Substitutions in a minibinder against the putative mRNA interferase YoeB

The starting design is a 66-residue minibinder with three helices and a short strand, set against a putative mRNA interferase YoeB from Bacteroidota. All structures and binding effects here are computed and would need experimental confirmation.

Target: MGYGKFQITFTEKAITHLSFWQKSGNKVIIKKIEQLPESISNTPAEGIGKPELLKHELAGRYSRRISHEHRIVYRVDGDTVYILSLKGNY

Starting design: NPKSPSAIIARIFRLNDKEFEKVQRALLRRARRNGNDGELTLDEMAEILEEVLREADEFEEEEEEE

Here is the predicted structure of the unmutated complex.
């Protein structure tokens, strides 16, 4: 049926970050952005990119490393993952 | 596996610049219609990708710009 347990969604902000990375031509980061959502859909709390549950003002959100300077930030609600950001360090 | 999250995103990144701009515009327009946070599922993104690319193919020999 589907791949992984969780449906993946992208917010408007995350969609704009896809454009940023496409225009950048950074193949290493693009490869990570291709791989991370699949891992997240299978196991939101564990997998590649050193998943971390964030605290304080970002409580309830997860982070995984794209690179030294950039993280993928997402939240989980029911069986849906919401990708909130693909750019920046949190 | 063409329906996996990684395959869908890879297809988007393999678009040339003209295709990417058309797809990106369509994605953002659809996301803004979908609700409070303007969210799209990967399945919706794949549908939009196919729709935009199919339309481009249909008008390829007669239409270069909108």
């Amino acid at each position: 049926m589907g791949y992984g347990k969780f449906q993946i969604t992208f917010t408007e902000k995350a969609i704009t970050h896809l454009s940023f990375w496409q225009k950048s031509g950074n193949k290493v980061i693009i490869k990570k952005i291709e791989q991370l959502p699949e891992s997240i859909s299978n196991t939101p709390a564990e997998g590649i990119g050193k998943p971390e549950l964030l605290k304080h003002e970002l409580a309830g959100r997860y982070s995984r490393r794209i690179s030294h300077e950039h993280r993928i930030v997402y939240r989980v609600d029911g069986d849906t993952v919401y990708i909130l950001s693909l750019k920046g360090n949190y | 596996n063409p329906k996996s999250p990684s395959a869908i995103i890879a297809r988007i990144f393999r678009l040339n610049d003209k295709e990417f701009e058309k797809v990106q515009r369509a994605l953002l327009r659809r996301a803004r219609r979908n609700g409070n946070d303007g969210e799209l599922t990967l399945d919706e993104m794949a549908e939009i990708l196919e729709e935009v690319l199919r339309e481009a193919d249909e008008f390829e020999e007669e239409e270069e710009e909108e």

Binder helix 1 lays I9 and F13 against a largely hydrophobic target surface that includes L18, I30 and I33, bordered by acidic E34 and E38. Helix 2 follows the target helix from E12 to Q22. Binder residues 38 to 42 pair backbone to backbone with target I8, F10 and E12. Each trial modifies the incumbent, the best design so far, initially this one.

Trial 1. Calculations indicate that A10→L/L15→M/F20→Y strongly disfavors complex formation. In helix 2, Y20 adds a hydrogen bond to target S19, while loop residue M15 bonds through its backbone to target Q22. Binder D17 loses its own bond to Q22. These exchanges do not explain so large a drop.

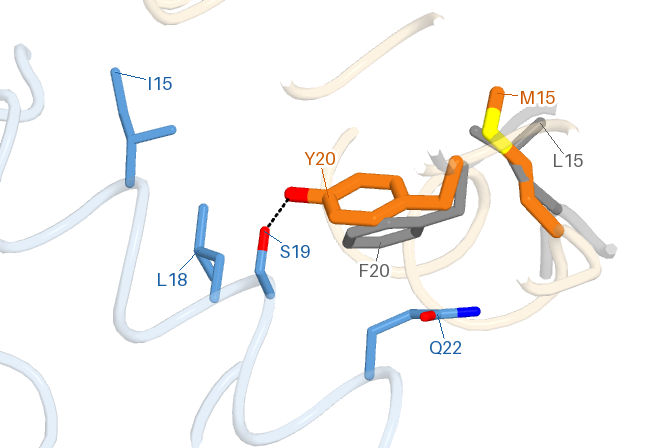
F20→Y and L15→M near target I15, L18, S19 and Q22, with old side chains gray, new ones orange and target residues blue. Each close-up shows one of several predicted models, with close polar atoms joined by dashes; the text counts only contacts that most of the models share.

Trial 2. With K3→N/F13→W/E21→S in place, the binder is predicted to underperform the incumbent. W13 keeps the phenylalanine's partners and bonds to the backbone of target I30, but binder I9 leaves target F10, and N3 lets go of target Y3. The larger ring may displace its neighbors.

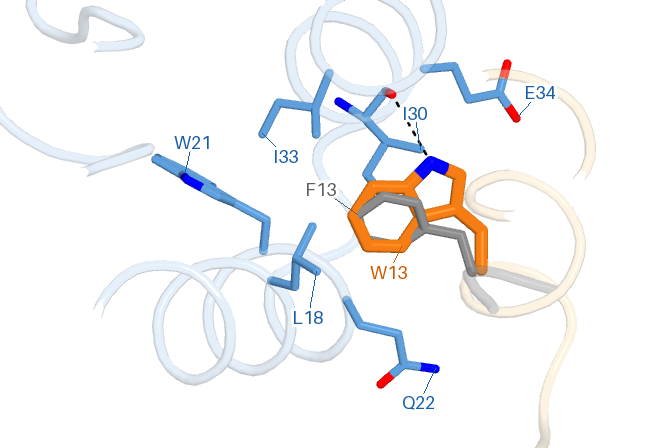
F13→W among target L18, W21, Q22, I30, I33 and E34.

Trial 3. Relative to the incumbent, L27→I/L28→V/A31→L weakens the modelled association. In helix 2, L28 spans target E12, I15 and T16, whereas the shorter valine holds none of them. L31 reaches E12, apparently without making up the loss.

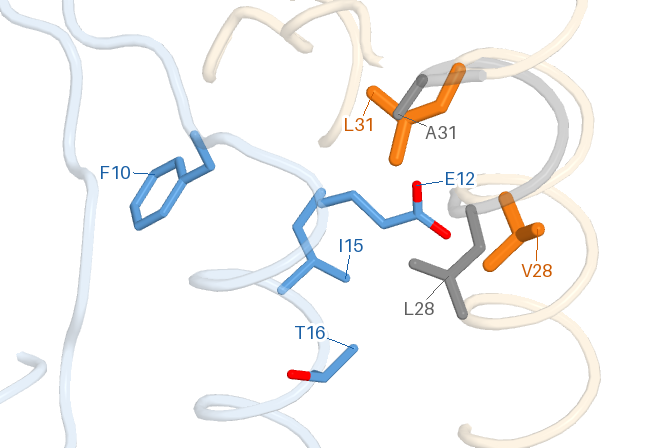
L28→V and A31→L facing target F10, E12, I15 and T16.

Trial 4. The set P5→R/A10→L/E21→N ranks far below the incumbent in predicted binding. R5 trades proline's seat against target P37 and E38 for G2 and Y3, and binder S6 loses its backbone bond to E38. This may unsettle the start of helix 1, though L10, shared with trial 1, is also suspect.

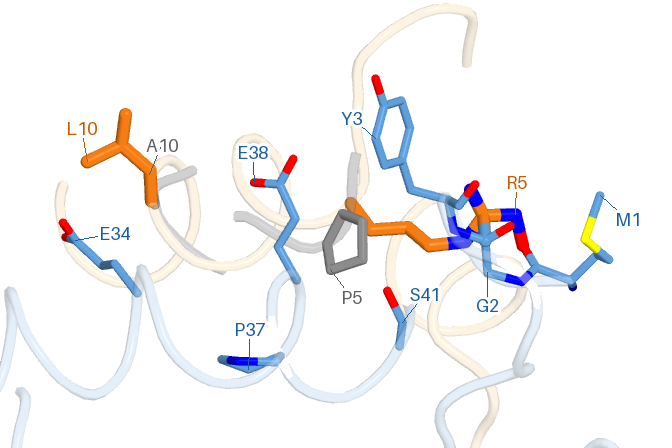
P5→R and A10→L with target Y3, E34, P37 and E38.

Trial 5. For P5→D/F13→N/E39→F, predicted binding worsens sharply. N13 bonds to target E34 but abandons L18, W21 and I33, probably leaving a hydrophobic surface poorly covered. On the strand, F39 spreads over more of the target but gives up a salt bridge to its R75.

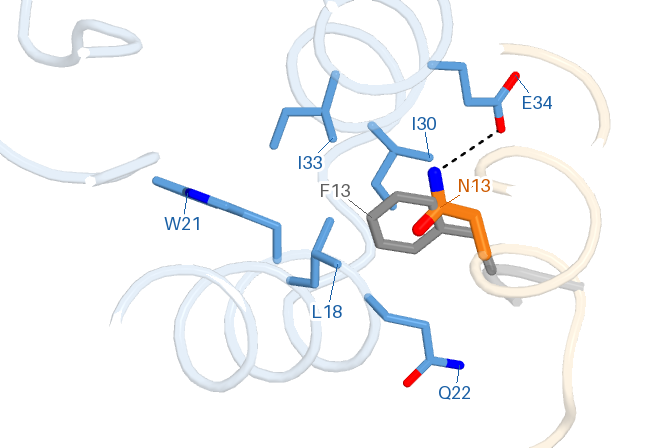
F13→N with target L18, W21, I30, I33 and E34.

Trial 6. The L27→I/T41→D/M45→W variant appears a much weaker binder in the model. W45 in helix 3 extends from target F10 to I15 and L18, while binder I27 and D41 now only graze their partners. Added bulk may wedge the surfaces apart, and aspartate generally suits strands less than threonine does.

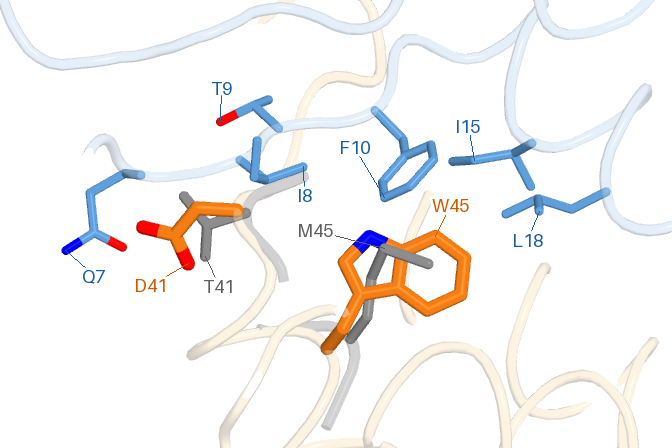
M45→W and T41→D near target Q7, T9, F10, I15 and L18.

Trial 7. In the calculations, S4→A/F13→Y/L40→F markedly disfavors the complex. Y13 bonds to the backbone of target L18, and F40 preserves the strand pairing. However, binder L27 loses target I15, which F40 also touches, suggesting crowding there.

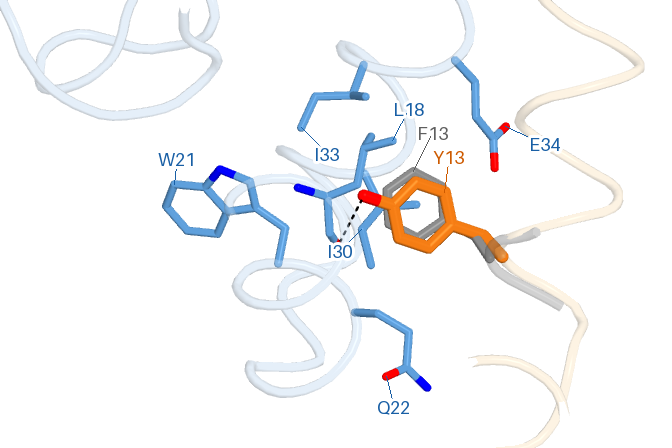
F13→Y among target L18, W21, Q22, I30 and I33.

Trial 8. Carrying A10→I/D17→N/E21→K, the binder is expected to fall short of the incumbent. I10 still meets target E34 and N17 still bonds to target Q22, so direct contacts explain little. As with leucine earlier, a larger hydrophobic group at position 10 offers the neighboring acid no polar partner.

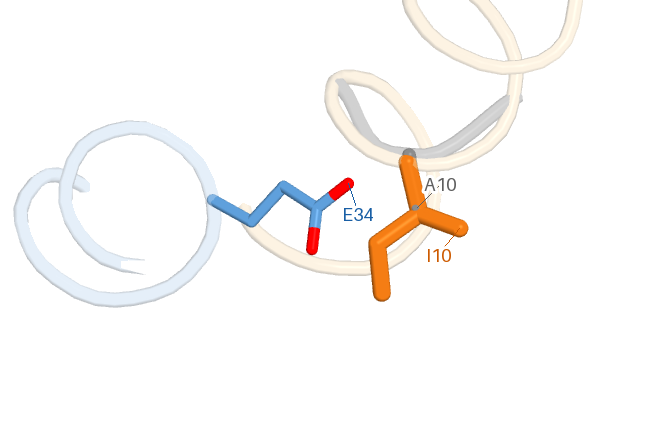
A10→I beside target E34.

Trial 9. Against the incumbent, A10→R/F13→L/L40→V strengthens the predicted association, and all three substitutions carry forward. Binder R10 and the existing R14 both form salt bridges to target E34. L13 covers a smaller patch, target L18, Q22 and I30, while V40, a good strand former, keeps the backbone pairing with target F10. Charge matching and an easier fit are both plausible causes.

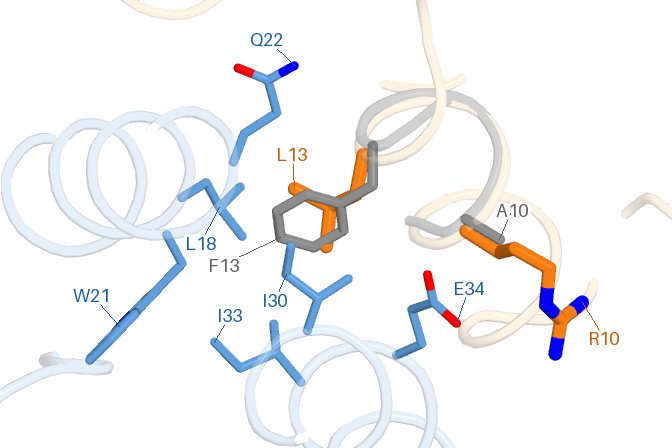
F13→L and A10→R with target L18, Q22, I30 and E34.

Trial 10. The combination S4→W/L13→K/Q24→Y trails the new incumbent by a wide computed margin. K13 bridges to target E34 but leaves L18, and binder R14 loses its own bridge. Y24 drops a bond to the backbone of target I15. Charge seems a poor replacement for hydrophobic cover at position 13.

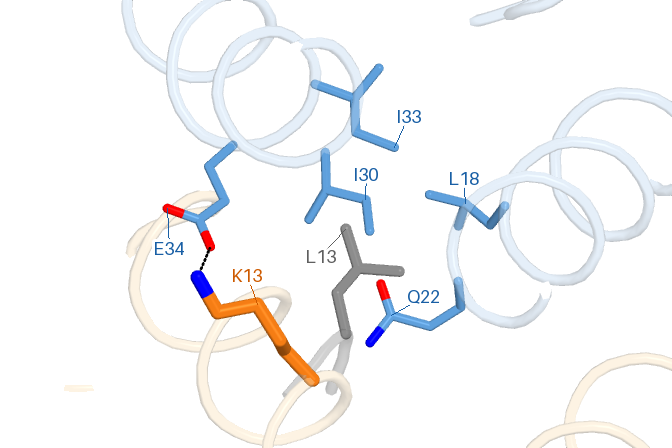
L13→K near target L18, Q22, I30 and E34.

Trial 11. Under S6→R/L28→K/E39→T, predicted binding holds about level, so the incumbent stays. R6 gains a salt bridge to target E38, and T39 lies against target F10, T11 and Y82. K28 bonds to target T16 and, unlike valine, still reaches I15, so length may matter there.

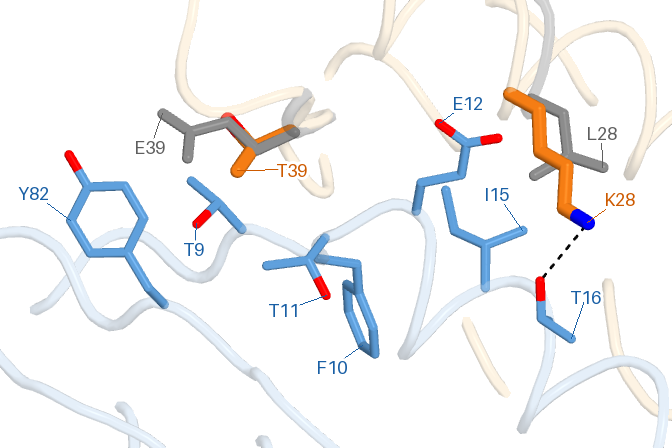
E39→T and L28→K with target F10, T11, I15, T16 and Y82.

Trial 12. As modelled, R10→A/L13→F/E39→V seems about as good a binder as the incumbent, which remains. Both salt bridges to target E34 disappear, F13 regains target W21 and I33, and V39 adds target F10. The bridges are therefore dispensable in this setting. Better hydrophobic contact may compensate, or the retained V40 may account for some of the earlier gain.

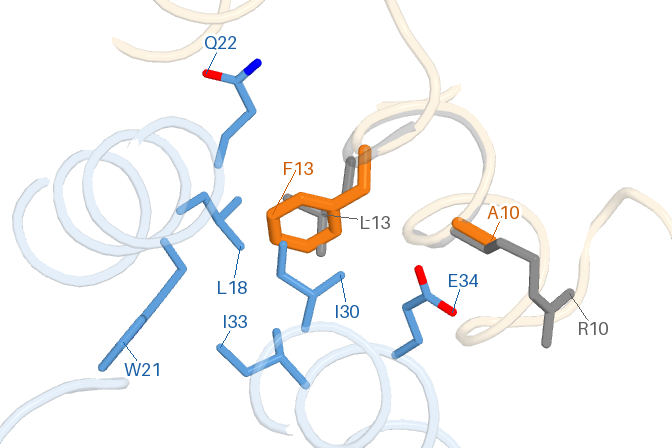
L13→F and R10→A with target L18, W21, I33 and E34.

Trial 13. Computation suggests that R32→E/E39→K/L42→Y strongly disfavors association. Reversing the charge at binder position 32 removes the salt bridge to target E12. K39 retains only target Y82 and brings positive charge to the region of R75. Y42 keeps its backbone pairing, so electrostatics is a plausible cause.

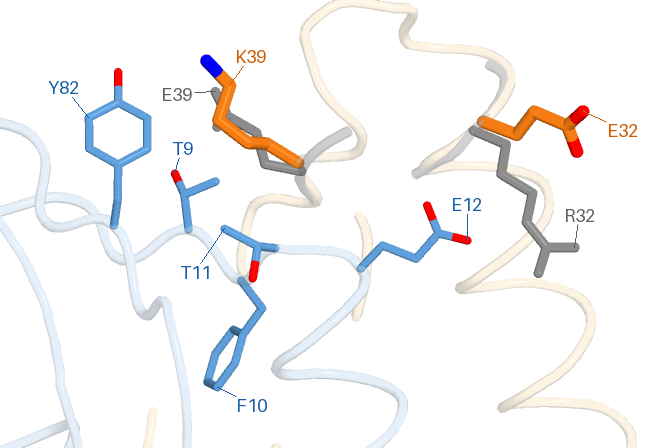
E39→K and R32→E near target T9, T11, E12 and Y82.

Trial 14. With P5→D/I9→N/D17→T, the binder is predicted to underperform badly. N9 replaces isoleucine's contacts with target F10, I33, E34 and P37 by a hydrogen bond to the I33 backbone. Binder D5 and T17 both disengage. Losing the hydrophobic footing of helix 1 probably contributes.

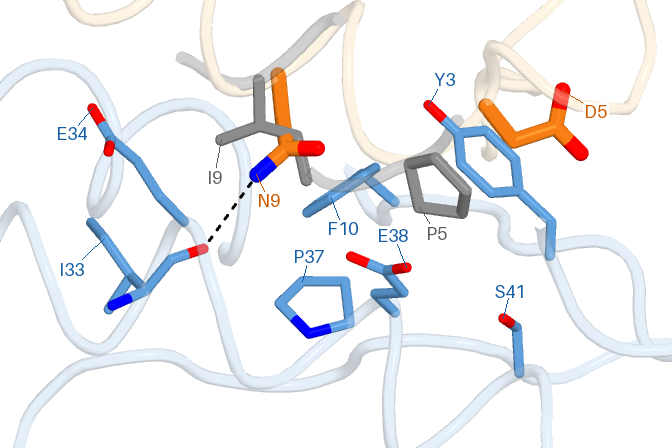
I9→N and P5→D with target F10, I33, E34, P37 and E38.

Trial 15. Compared with the incumbent, N1→D/S6→R/E39→T leaves the modelled association essentially unaltered and is not kept. Terminal D1 bonds to target Y3, and binder R6 and T39 behave much as in trial 11. These added polar contacts may be too exposed to contribute much.

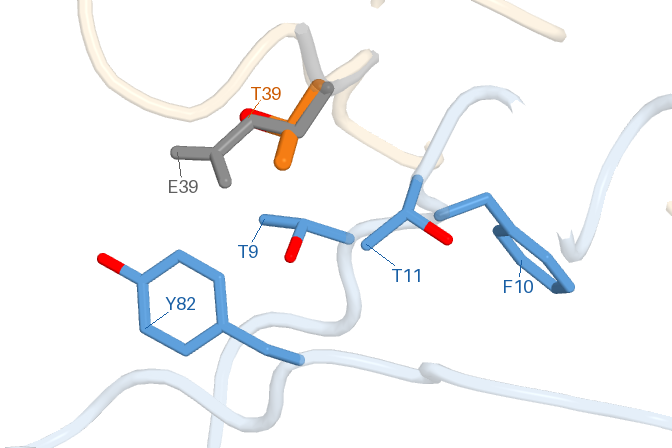
E39→T against target T9, F10, T11 and Y82.

Trial 16. The set P5→A/R32→D/T41→S stands below the incumbent in predicted binding. A5 preserves contact with target P37 and E38, but D32 puts a negative charge beside target E12 in place of a salt bridge. S41, lacking threonine's methyl group, only brushes the target strand. Either loss could be responsible.

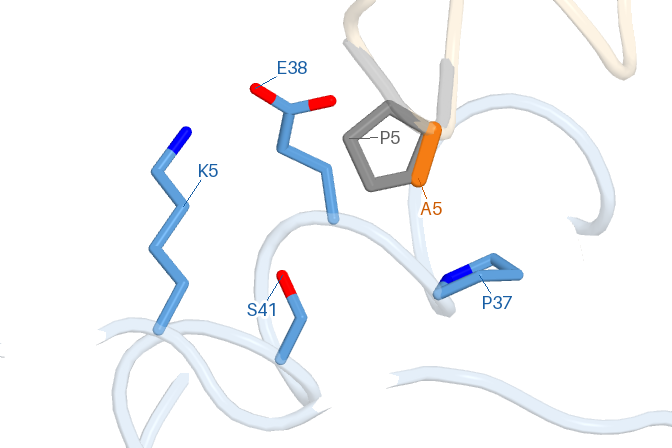
P5→A near target K5, P37, E38 and S41.

Trial 17. After S6→A/R14→K/F20→W, expected binding worsens. Binder A6 cannot make serine's side-chain bond to target E38, and K14 does not sustain arginine's bridge to target E34. W20 bonds to target S19 but leaves Q22, as does binder D17. Several small losses may add up.

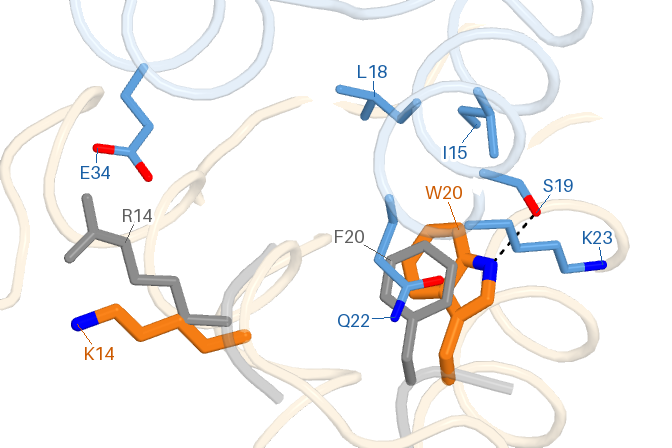
F20→W and R14→K with target L18, S19, Q22 and E34.

Trial 18. The D37→E/G38→N/E39→T variant is seemingly a stronger binder in the model and becomes the incumbent. The longer E37 reaches target R75 for a salt bridge. N38 keeps the backbone pairing with target E12 and adds a side-chain bond to it. Since T39 appears in two neutral trials, the loop substitutions are the likelier contributors, though neither is isolated.

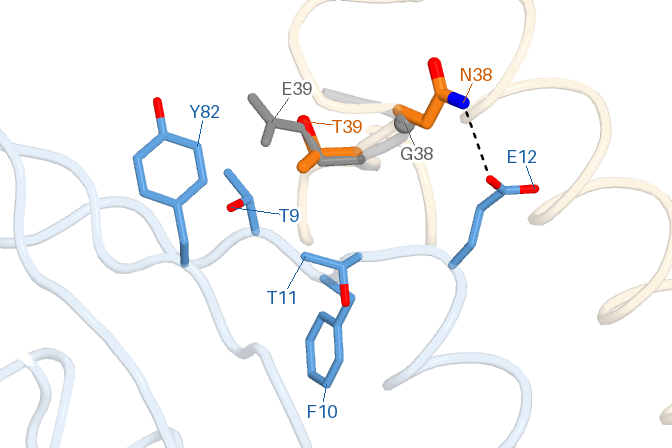
E39→T and G38→N with target F10, T11, E12 and Y82.

Trial 19. Calculations show A26→R/L27→I/E51→A to be roughly neutral, leaving the incumbent in place. Binder positions 26 and 51 make no lasting target contact, and I27 touches target I15 as leucine does. This suggests that the accompanying substitutions drive the losses in trials 3 and 6.

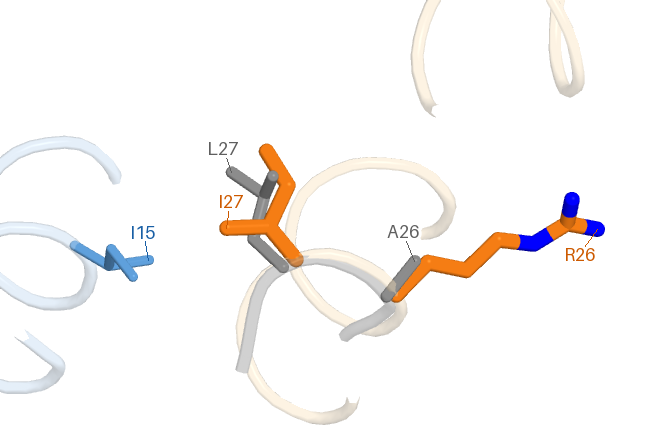
L27→I and A26→R with target I15.

The best design is that of trial 18, carrying A10→R/F13→L/D37→E/G38→N/E39→T/L40→V. It is predicted to bind better than the start, with a confidently modelled interface.

Final design: NPKSPSAIIRRILRLNDKEFEKVQRALLRRARRNGNENTVTLDEMAEILEEVLREADEFEEEEEEE

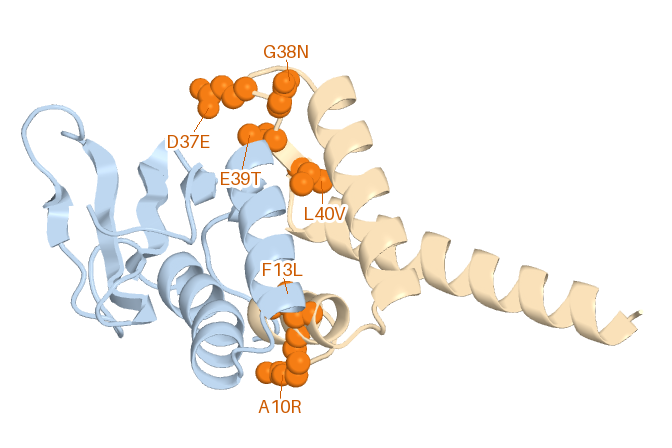
The final complex, with the target pale blue, the binder pale orange and side chains that differ from the start as orange spheres.

Although substitutions are only tested in groups, the predictions favor a recognizable pattern. Binder helix 1 should keep proline at 5, isoleucine at 9 and leucine or phenylalanine at 13, covering the target surface from L18 to P37. Helix 2 needs reach toward target I15, from leucine or isoleucine at 27 and a long side chain at 28. Binder residues 38 to 42 should preserve their backbone pairing, with compact, branched side chains at 39 to 41.

Around this core, the predictions favor complementary polar groups on the binder: R32 and N38 for target E12, E37 for target R75, D17 for target Q22, and S6 or R6 for target E38. Arginines at 10 and 14 suit target E34, though their bridges are not essential. Avoid polar residues at binder positions 9 and 13, acids at 32, leucine or isoleucine at 10, and larger aromatics at 13, 20, 40, 42 or 45, all of which appear only in designs predicted to bind more weakly.